Recognition of a Chitinophaga lipoprotein by a minibinder

The target is a DUF5000 domain-containing lipoprotein from Chitinophaga.

Target sequence: MFVRDQYGNYSDTLAGNWVPIYERRLDISKFREVILPGDVPFGWFVYPIPNLWNGTMWHSADKFDGMPMWFTFDMGVVAQLSRISMWQRPNEWLYMQNNVRKFEVWGMATTPPADGSWTGWEKLVEHTLVKPSGLPVGQLSQEDRDKGAEGEHMDVPVSMPKVRYIRIKILRTWTDGGYAANIQEMRFFGNDR

Starting minibinder sequence: MEEIKEQLEIMKRTLVKAQNRLVNMFAPNPPKMSRKDKMTFYGVYFALDFAIEALREEIEELS

Here is the predicted structure of the unmutated complex.
Amino acid sequence: MFVRDQYGNYSDTLAGNWVPIYERRLDISKFREVILPGDVPFGWFVYPIPNLWNGTMWHSADKFDGMPMWFTFDMGVVAQLSRISMWQRPNEWLYMQNNVRKFEVWGMATTPPADGSWTGWEKLVEHTLVKPSGLPVGQLSQEDRDKGAEGEHMDVPVSMPKVRYIRIKILRTWTDGGYAANIQEMRFFGNDR
Amino acid sequence: MEEIKEQLEIMKRTLVKAQNRLVNMFAPNPPKMSRKDKMTFYGVYFALDFAIEALREEIEELS
Repeated sequence: MFVRDQYGNYSDTLAGNWVPIYERRLDISKFREVILPGDVPFGWFVYPIPNLWNGTMWHSADKFDGMPMWFTFDMGVVAQLSRISMWQRPNEWLYMQNNVRKFEVWGMATTPPADGSWTGWEKLVEHTLVKPSGLPVGQLSQEDRDKGAEGEHMDVPVSMPKVRYIRIKILRTWTDGGYAANIQEMRFFGNDR
Repeated sequence: MEEIKEQLEIMKRTLVKAQNRLVNMFAPNPPKMSRKDKMTFYGVYFALDFAIEALREEIEELS
């Protein structure tokens, strides 16, 4: 179990001979939404992109042609990312409905193409959520609840480029053939010095 | 007796089931829908969402 401060700073010298790397939670006050052609709109009334970092939920509008869907935001700084964290909508929605089951995080260091194309974007991570219990959708064990509260934590390979703009590409939700998605929170950690 | 809290739990579970049915109604083969029908579907989805959250909050307060 790791203890993290509000900026995400911690020592990573847990295994003796490891070379320490600097990381901190990136400053969310610099984050801004970006709207590009082809991006999925947010849920009409209450669930815009900034909710990913303000402790509420992002929820897409319906995209009835299904997955994939994606959206974009600006971290406001160029950073060498080291970790990305993601949480599902908790409680009655955990591992079900519009919660994300498989997604990719893409980045680029410069202003994205205004036409919304994927030119210049680099895939940083790909992640599939695994429900610990394997129980049918709608049933939860305590292990499932604990994993949901812990969140999903993904290392970013050191070979990845520095990035500023992020695109989240959603491939699956917990509804097979789904047409909408939600994410409770995401956090980004790295070196922005 | 926690009879009121039990009734709110039952109502919440019922609304969650209804919301799940609504979500699954169109997956994976959604029908073509007019703009008006999409607005109605979307409105019903989020009305259920807000009701579930409100029930959740009330149940917590009674605990």

Every structure and effect described here comes from computer prediction rather than measurement.

1. The first variant changes binder valine 23 to asparagine in helix 1, where the valine rests against target Gln97 and Thr175. Computed binding goes up, and this variant becomes the parent. Asn23 stays against Gln97 and hydrogen bonds to Thr175, as does binder Asn24. An amide probably suits this polar patch by adding a bond while still filling the space.

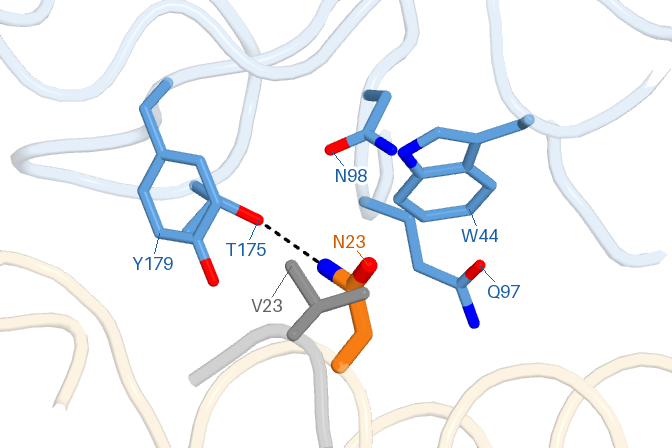
Valine 23 to asparagine, with the old side chain gray, the new one orange, and target residues including Gln97, Thr175 and Tyr179 blue. Only one of the repeated predictions is pictured each time, with dashes for its possible hydrogen bonds; a bond that most other predictions lack is treated as absent in the text.

2. This variant changes phenylalanine 26 to tyrosine, proline 30 to arginine, proline 31 to lysine and phenylalanine 50 to isoleucine. Phe26 grazes target Tyr179, Pro30 meets target Phe64 and Tyr179, and the others lack steady contacts. Computed binding rises, and all four are kept. Tyr26 hydrogen bonds to target Asp62, while Arg30 forms a salt bridge with it and bonds to the target backbone at Lys63 and Phe64. Lys31 lies against Phe64, and Ile50 finds no partner. The network around Asp62 is the likeliest cause, though no substitution is tested alone.

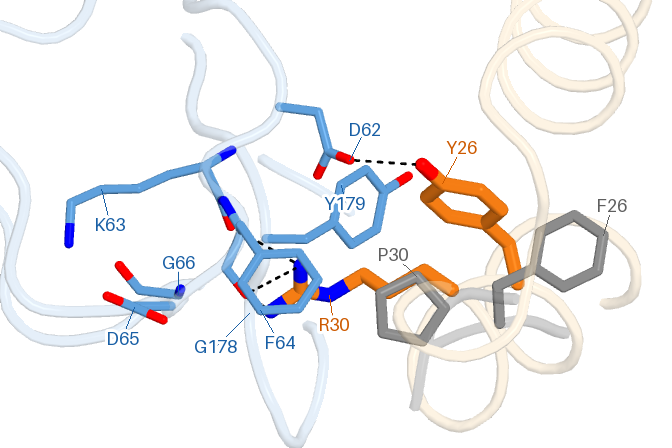
Proline 30 to arginine and phenylalanine 26 to tyrosine, with target Asp62, Lys63, Phe64 and Tyr179.

3. The substitutions are valine 16 to isoleucine, asparagine 20 to aspartate, phenylalanine 46 to tyrosine and isoleucine 52 to threonine. On the target, Val16 touches Glu92 and Met96, Asn20 touches Met96, Phe46 meets Trp44, Tyr47 and His59, and Ile52 meets Trp93. Computed binding goes down, so the parent stands. Tyr46 shifts to target Phe45 and Tyr47, while the others keep their partners. A charge beside Met96, or a smaller polar group against Trp93, may be unfavorable.

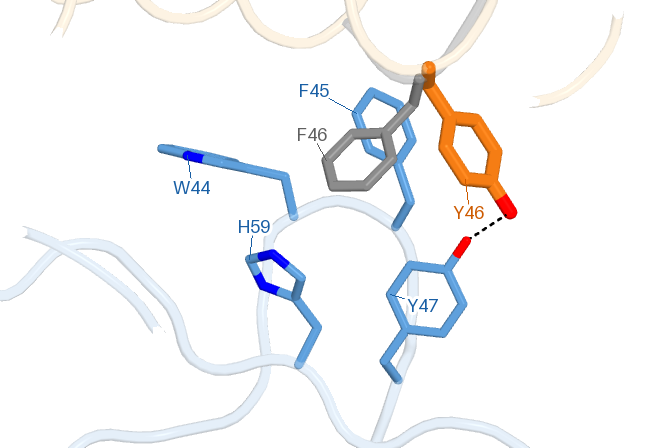
Phenylalanine 46 to tyrosine, with target Trp44, Phe45, Tyr47 and His59.

4. Next come arginine 30 to tyrosine, phenylalanine 41 to proline and tyrosine 42 to histidine. Arg30 holds the target's Asp62 loop, Phe41 touches target Tyr179, and Tyr42 lies on target Trp44 and Asp62. Computed binding falls sharply, and the variant is dropped. Tyr30 and His42 hydrogen bond to Asp62, but the salt bridge and backbone bonds disappear. That loss probably matters, and proline may also distort helix 2.

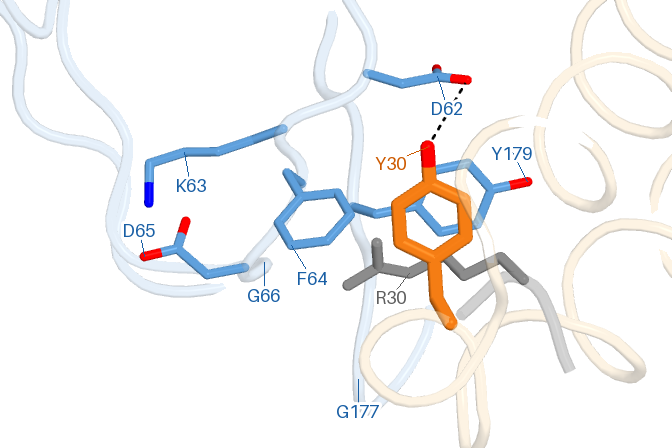
Arginine 30 to tyrosine, with target Asp62, Phe64 and Tyr179.

5. Asparagine 23 to leucine is combined with tyrosine 45 to phenylalanine and arginine 56 to glutamate. Asn23 hydrogen bonds to target Thr175 and Tyr179, Tyr45 bonds to target Gln97, and Arg56 touches target Asn91. Computed binding is about level, and the parent stays. Leu23 and Phe45 touch the same partners without hydrogen bonds, Glu56 bonds to Asn91, and binder Glu53 gains a salt bridge to target Arg89. The lost bonds may be dispensable when packing survives, or the gains may offset them.

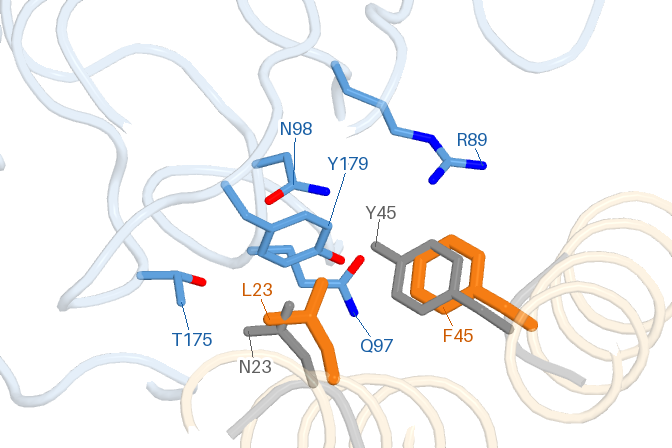
Asparagine 23 to leucine and tyrosine 45 to phenylalanine, with target Gln97, Thr175 and Tyr179.

6. This variant changes glutamine 19 to arginine, arginine 30 to alanine and methionine 39 to asparagine. Gln19 hydrogen bonds to target Trp93, Arg30 pairs with target Asp62, and Met39 touches target Trp44. Computed binding goes down steeply, and none is kept. The binder cannot be placed reliably, so no contacts explain the result. Alanine cannot reproduce the bonds of Arg30, which is one plausible cause.

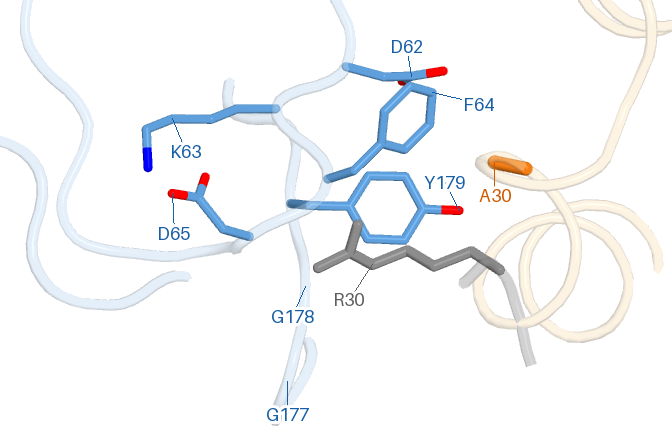
Arginine 30 to alanine, with target Asp62, Lys63 and Phe64.

7. Helix 2 receives tyrosine 45 to arginine, isoleucine 52 to threonine and glutamate 53 to asparagine. Tyr45 bonds to target Gln97, and the other two rest on target Trp93. A large fall in computed binding leaves the parent in place. Arg45 leaves Gln97 for a salt bridge with target Asp62, Thr52 stays on Trp93, and Asn53 bonds to target Tyr47. Binder Gln19 and Asn23 lose their packing against Gln97, suggesting that the new bridge does not repay the disturbance.

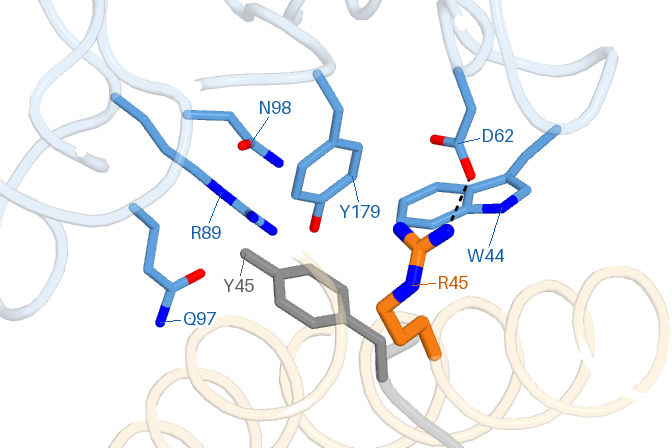
Tyrosine 45 to arginine, with target Trp44, Asp62, Gln97 and Tyr179.

8. Helix 1 receives lysine 12 to asparagine, glutamine 19 to isoleucine and tyrosine 26 to valine. Lys12 forms a salt bridge with target Glu92, while Gln19 and Tyr26 hydrogen bond to target Trp93 and Asp62, respectively. Computed binding drops far below that of the parent, which is retained. Asn12 has no steady partner, Ile19 touches Trp93 without bonding, and Val26 only brushes target Tyr179. Removing polar links all along the helix probably accounts for the loss.

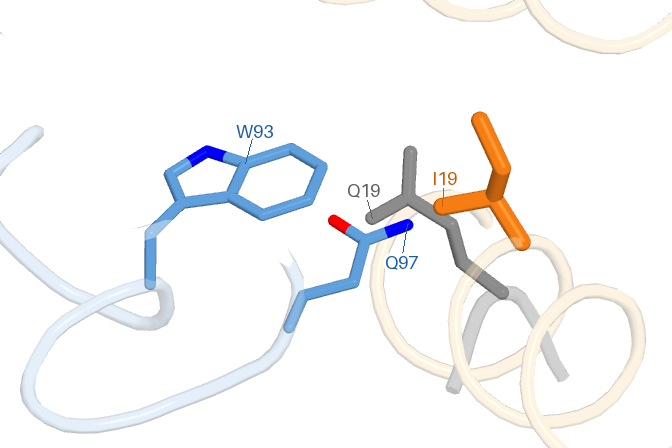
Glutamine 19 to isoleucine, with target Trp93 and Gln97.

9. The substitutions are isoleucine 10 to glutamate, arginine 13 to glutamine and arginine 56 to isoleucine. Only Arg56, in helix 2, has a steady contact, with target Asn91. Computed binding goes up, and all three enter the parent. Ile56 touches both Asn91 and target Trp93, Gln13 hydrogen bonds to target Glu92, and binder Glu53 pairs with target Arg89. Glu10 remains out of contact. Nonpolar cover for the tryptophan ring and the new polar links may each contribute.

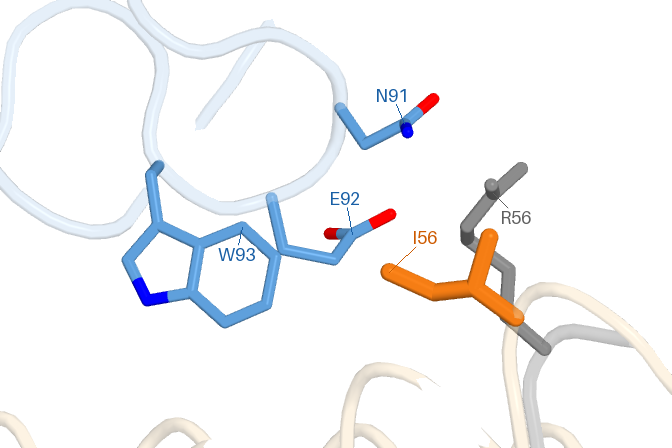
Arginine 56 to isoleucine, with target Asn91, Glu92 and Trp93.

10. This variant changes valine 16 to methionine, asparagine 23 to glycine, lysine 31 to alanine and phenylalanine 46 to tryptophan. On the target, Val16 touches Glu92, Asn23 bonds to Thr175 and Tyr179, Lys31 meets Phe64, and Phe46 meets Phe45. Computed binding falls a long way, and the parent stands. Met16 and Trp46 reach more target residues, but Gly23 loses the hydrogen bonds and Ala31 loses Phe64. Added bulk apparently cannot make up for the vacated sites, and glycine may weaken helix 1.

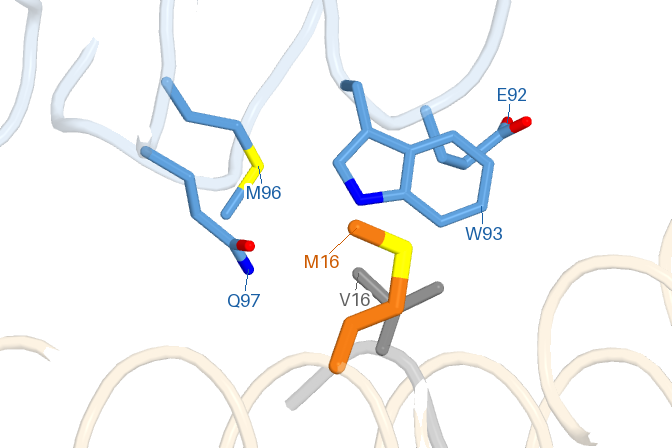
Valine 16 to methionine, with target Glu92, Trp93 and Met96.

11. Arginine 30 to serine accompanies tyrosine 42 to phenylalanine, glutamate 53 to phenylalanine and isoleucine 56 to glutamine. Arg30 bonds to the target backbone, Tyr42 to target Asp62 and Glu53 to target Arg89, while Ile56 covers target Asn91 and Trp93. Computed binding goes down markedly, and all four are discarded. Phe42 still touches target Trp44, but Ser30, Phe53 and Gln56 make little or no contact. The penalty is probably shared among several lost interactions.

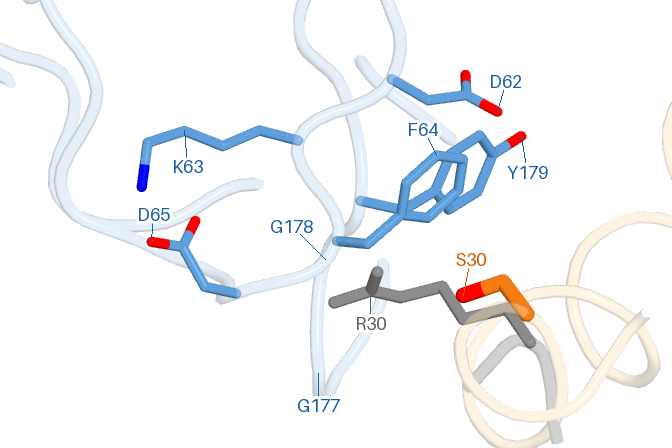
Arginine 30 to serine, with target Lys63, Phe64 and Tyr179.

12. Next come lysine 31 to arginine, tyrosine 45 to glutamate, aspartate 49 to glutamate and isoleucine 56 to histidine. The old residues engage target Phe64, Gln97, Arg89 and Trp93, respectively. The parent stays, as computed binding drops steeply. Glu49 keeps the salt bridge to Arg89 and bonds to target Tyr47, but Arg31 only skims Phe64 and His56 loses contact. Glu45 leaves Gln97 and lies near target Asp62, where like charges probably repel.

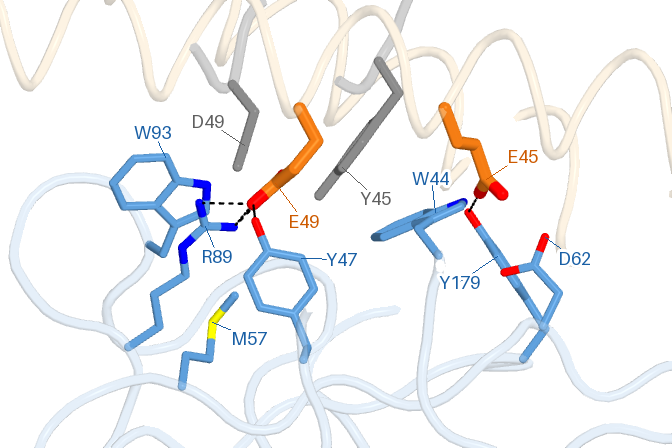
Tyrosine 45 to glutamate and aspartate 49 to glutamate, with target Tyr47, Asp62 and Arg89.

13. Asparagine 20 to leucine is paired with phenylalanine 46 to serine. Asn20 touches target Met96, and Phe46 touches target Phe45. Computed binding rises, making this the parent. Leu20 spreads across target Met96, Gln97 and Val137, with a backbone hydrogen bond to Gln97. Ser46 stays against Phe45 and hydrogen bonds to target Trp44. Leucine plausibly suits the nonpolar methionine and valine, though either substitution could supply the gain.

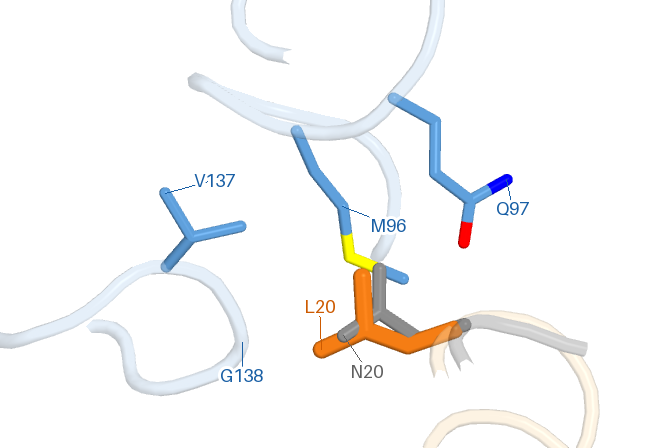
Asparagine 20 to leucine, with target Met96, Gln97 and Val137.

14. The sole substitution is glutamate 60 to lysine, at a helix 2 position without steady target contact. Computed binding is essentially unchanged, and the parent is retained. Lys60 also finds no partner, so the charge reversal is probably too remote to matter.

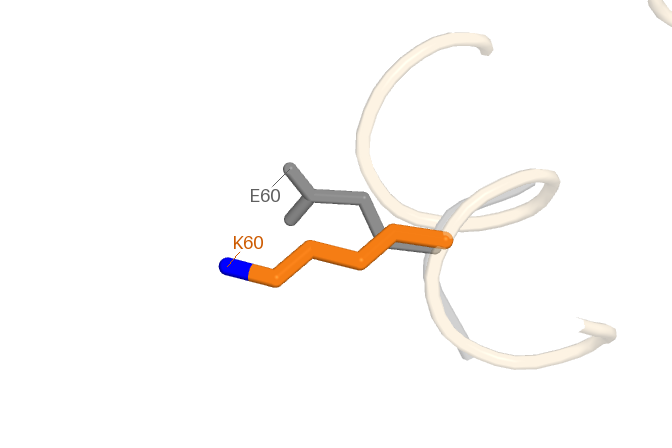
Glutamate 60 to lysine, with no target residue near enough to be drawn.

15. This variant changes lysine 17 to glutamine, proline 28 to alanine and threonine 40 to glutamate, all at positions without steady target contact. Computed binding holds about even, and none is carried forward. Gln17 bonds to the backbone of target Gly138, while Ala28 and Glu40 remain free. Binder Leu20 loses its hold on target Gln97, so gains and losses may cancel.

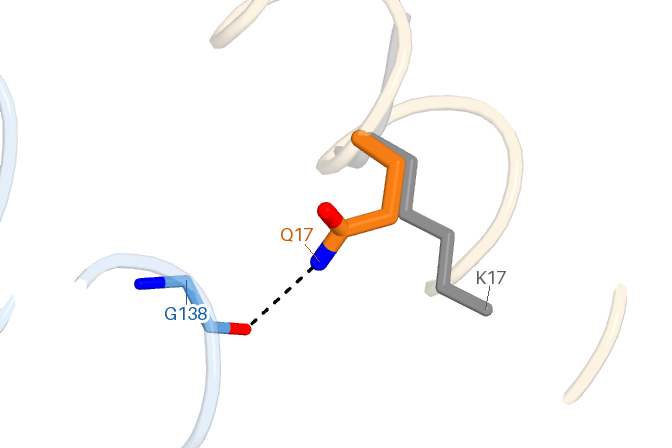
Lysine 17 to glutamine, with target Gly138.

16. The substitutions are leucine 20 to valine, alanine 27 to aspartate and tyrosine 45 to glutamine. Leu20 covers target Met96, Gln97 and Val137, Ala27 touches target Tyr179, and Tyr45 meets target Trp44 and Gln97. Computed binding goes down sharply, and the parent stands. Val20 and Gln45 make only glancing contacts, and Asp27 has no steady partner. The shorter side chains at 20 and 45 probably fail to reach, and a charge may fit poorly beside Tyr179.

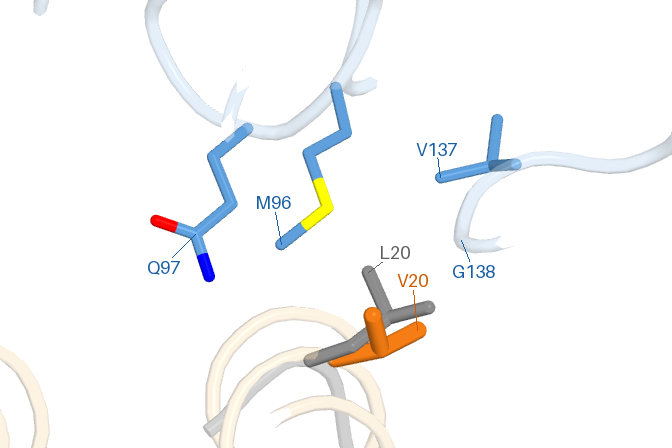
Leucine 20 to valine, with target Met96, Gln97 and Val137.

The best design is variant 13, which also carries the substitutions of variants 1, 2 and 9. Its computed binding is far above that of the start, and its interface is predicted with confidence.

Final minibinder sequence: MEEIKEQLEEMKQTLVKAQLRLNNMYAPNRKKMSRKDKMTFYGVYSALDIAIEALIEEIEELS

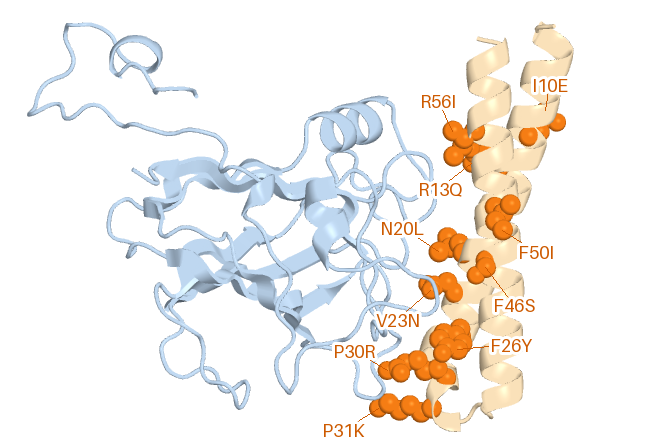
The final complex, with the target pale blue, the binder pale orange and the side chains that differ from the start as orange spheres.

The predictions favor a binder whose helix 1 links two regions of the target. At one end, binder Tyr26 and Arg30 bond to the target's Asp62 loop, with a small Ala27 against target Tyr179 and a long Lys31 against target Phe64. At the other, binder Lys12 and Gln13 offer a positive charge and an amide to target Glu92, and binder Gln19 bonds to target Trp93 and Gln97. Between them, position 20 favors a nonpolar side chain long enough to span target Met96 and Val137. Position 23 favors asparagine over valine, although leucine is tolerated in one combination.

On helix 2, the predictions favor Tyr42 against target Trp44 and Asp62, an aromatic ring at 45 against target Gln97, and a small hydrogen-bonding serine at 46. Acidic residues at 49 and 53 complement target Arg89, and isoleucines at 52 and 56 cover target Trp93.

Computed binding is lower in variants that replace Arg30, put either charge at 45, introduce aspartate at 20 or 27, shorten the side chains at 26 or 52, or place glycine at 23 or proline at 41. Because these substitutions all come in groups, each is a caution rather than an isolated effect.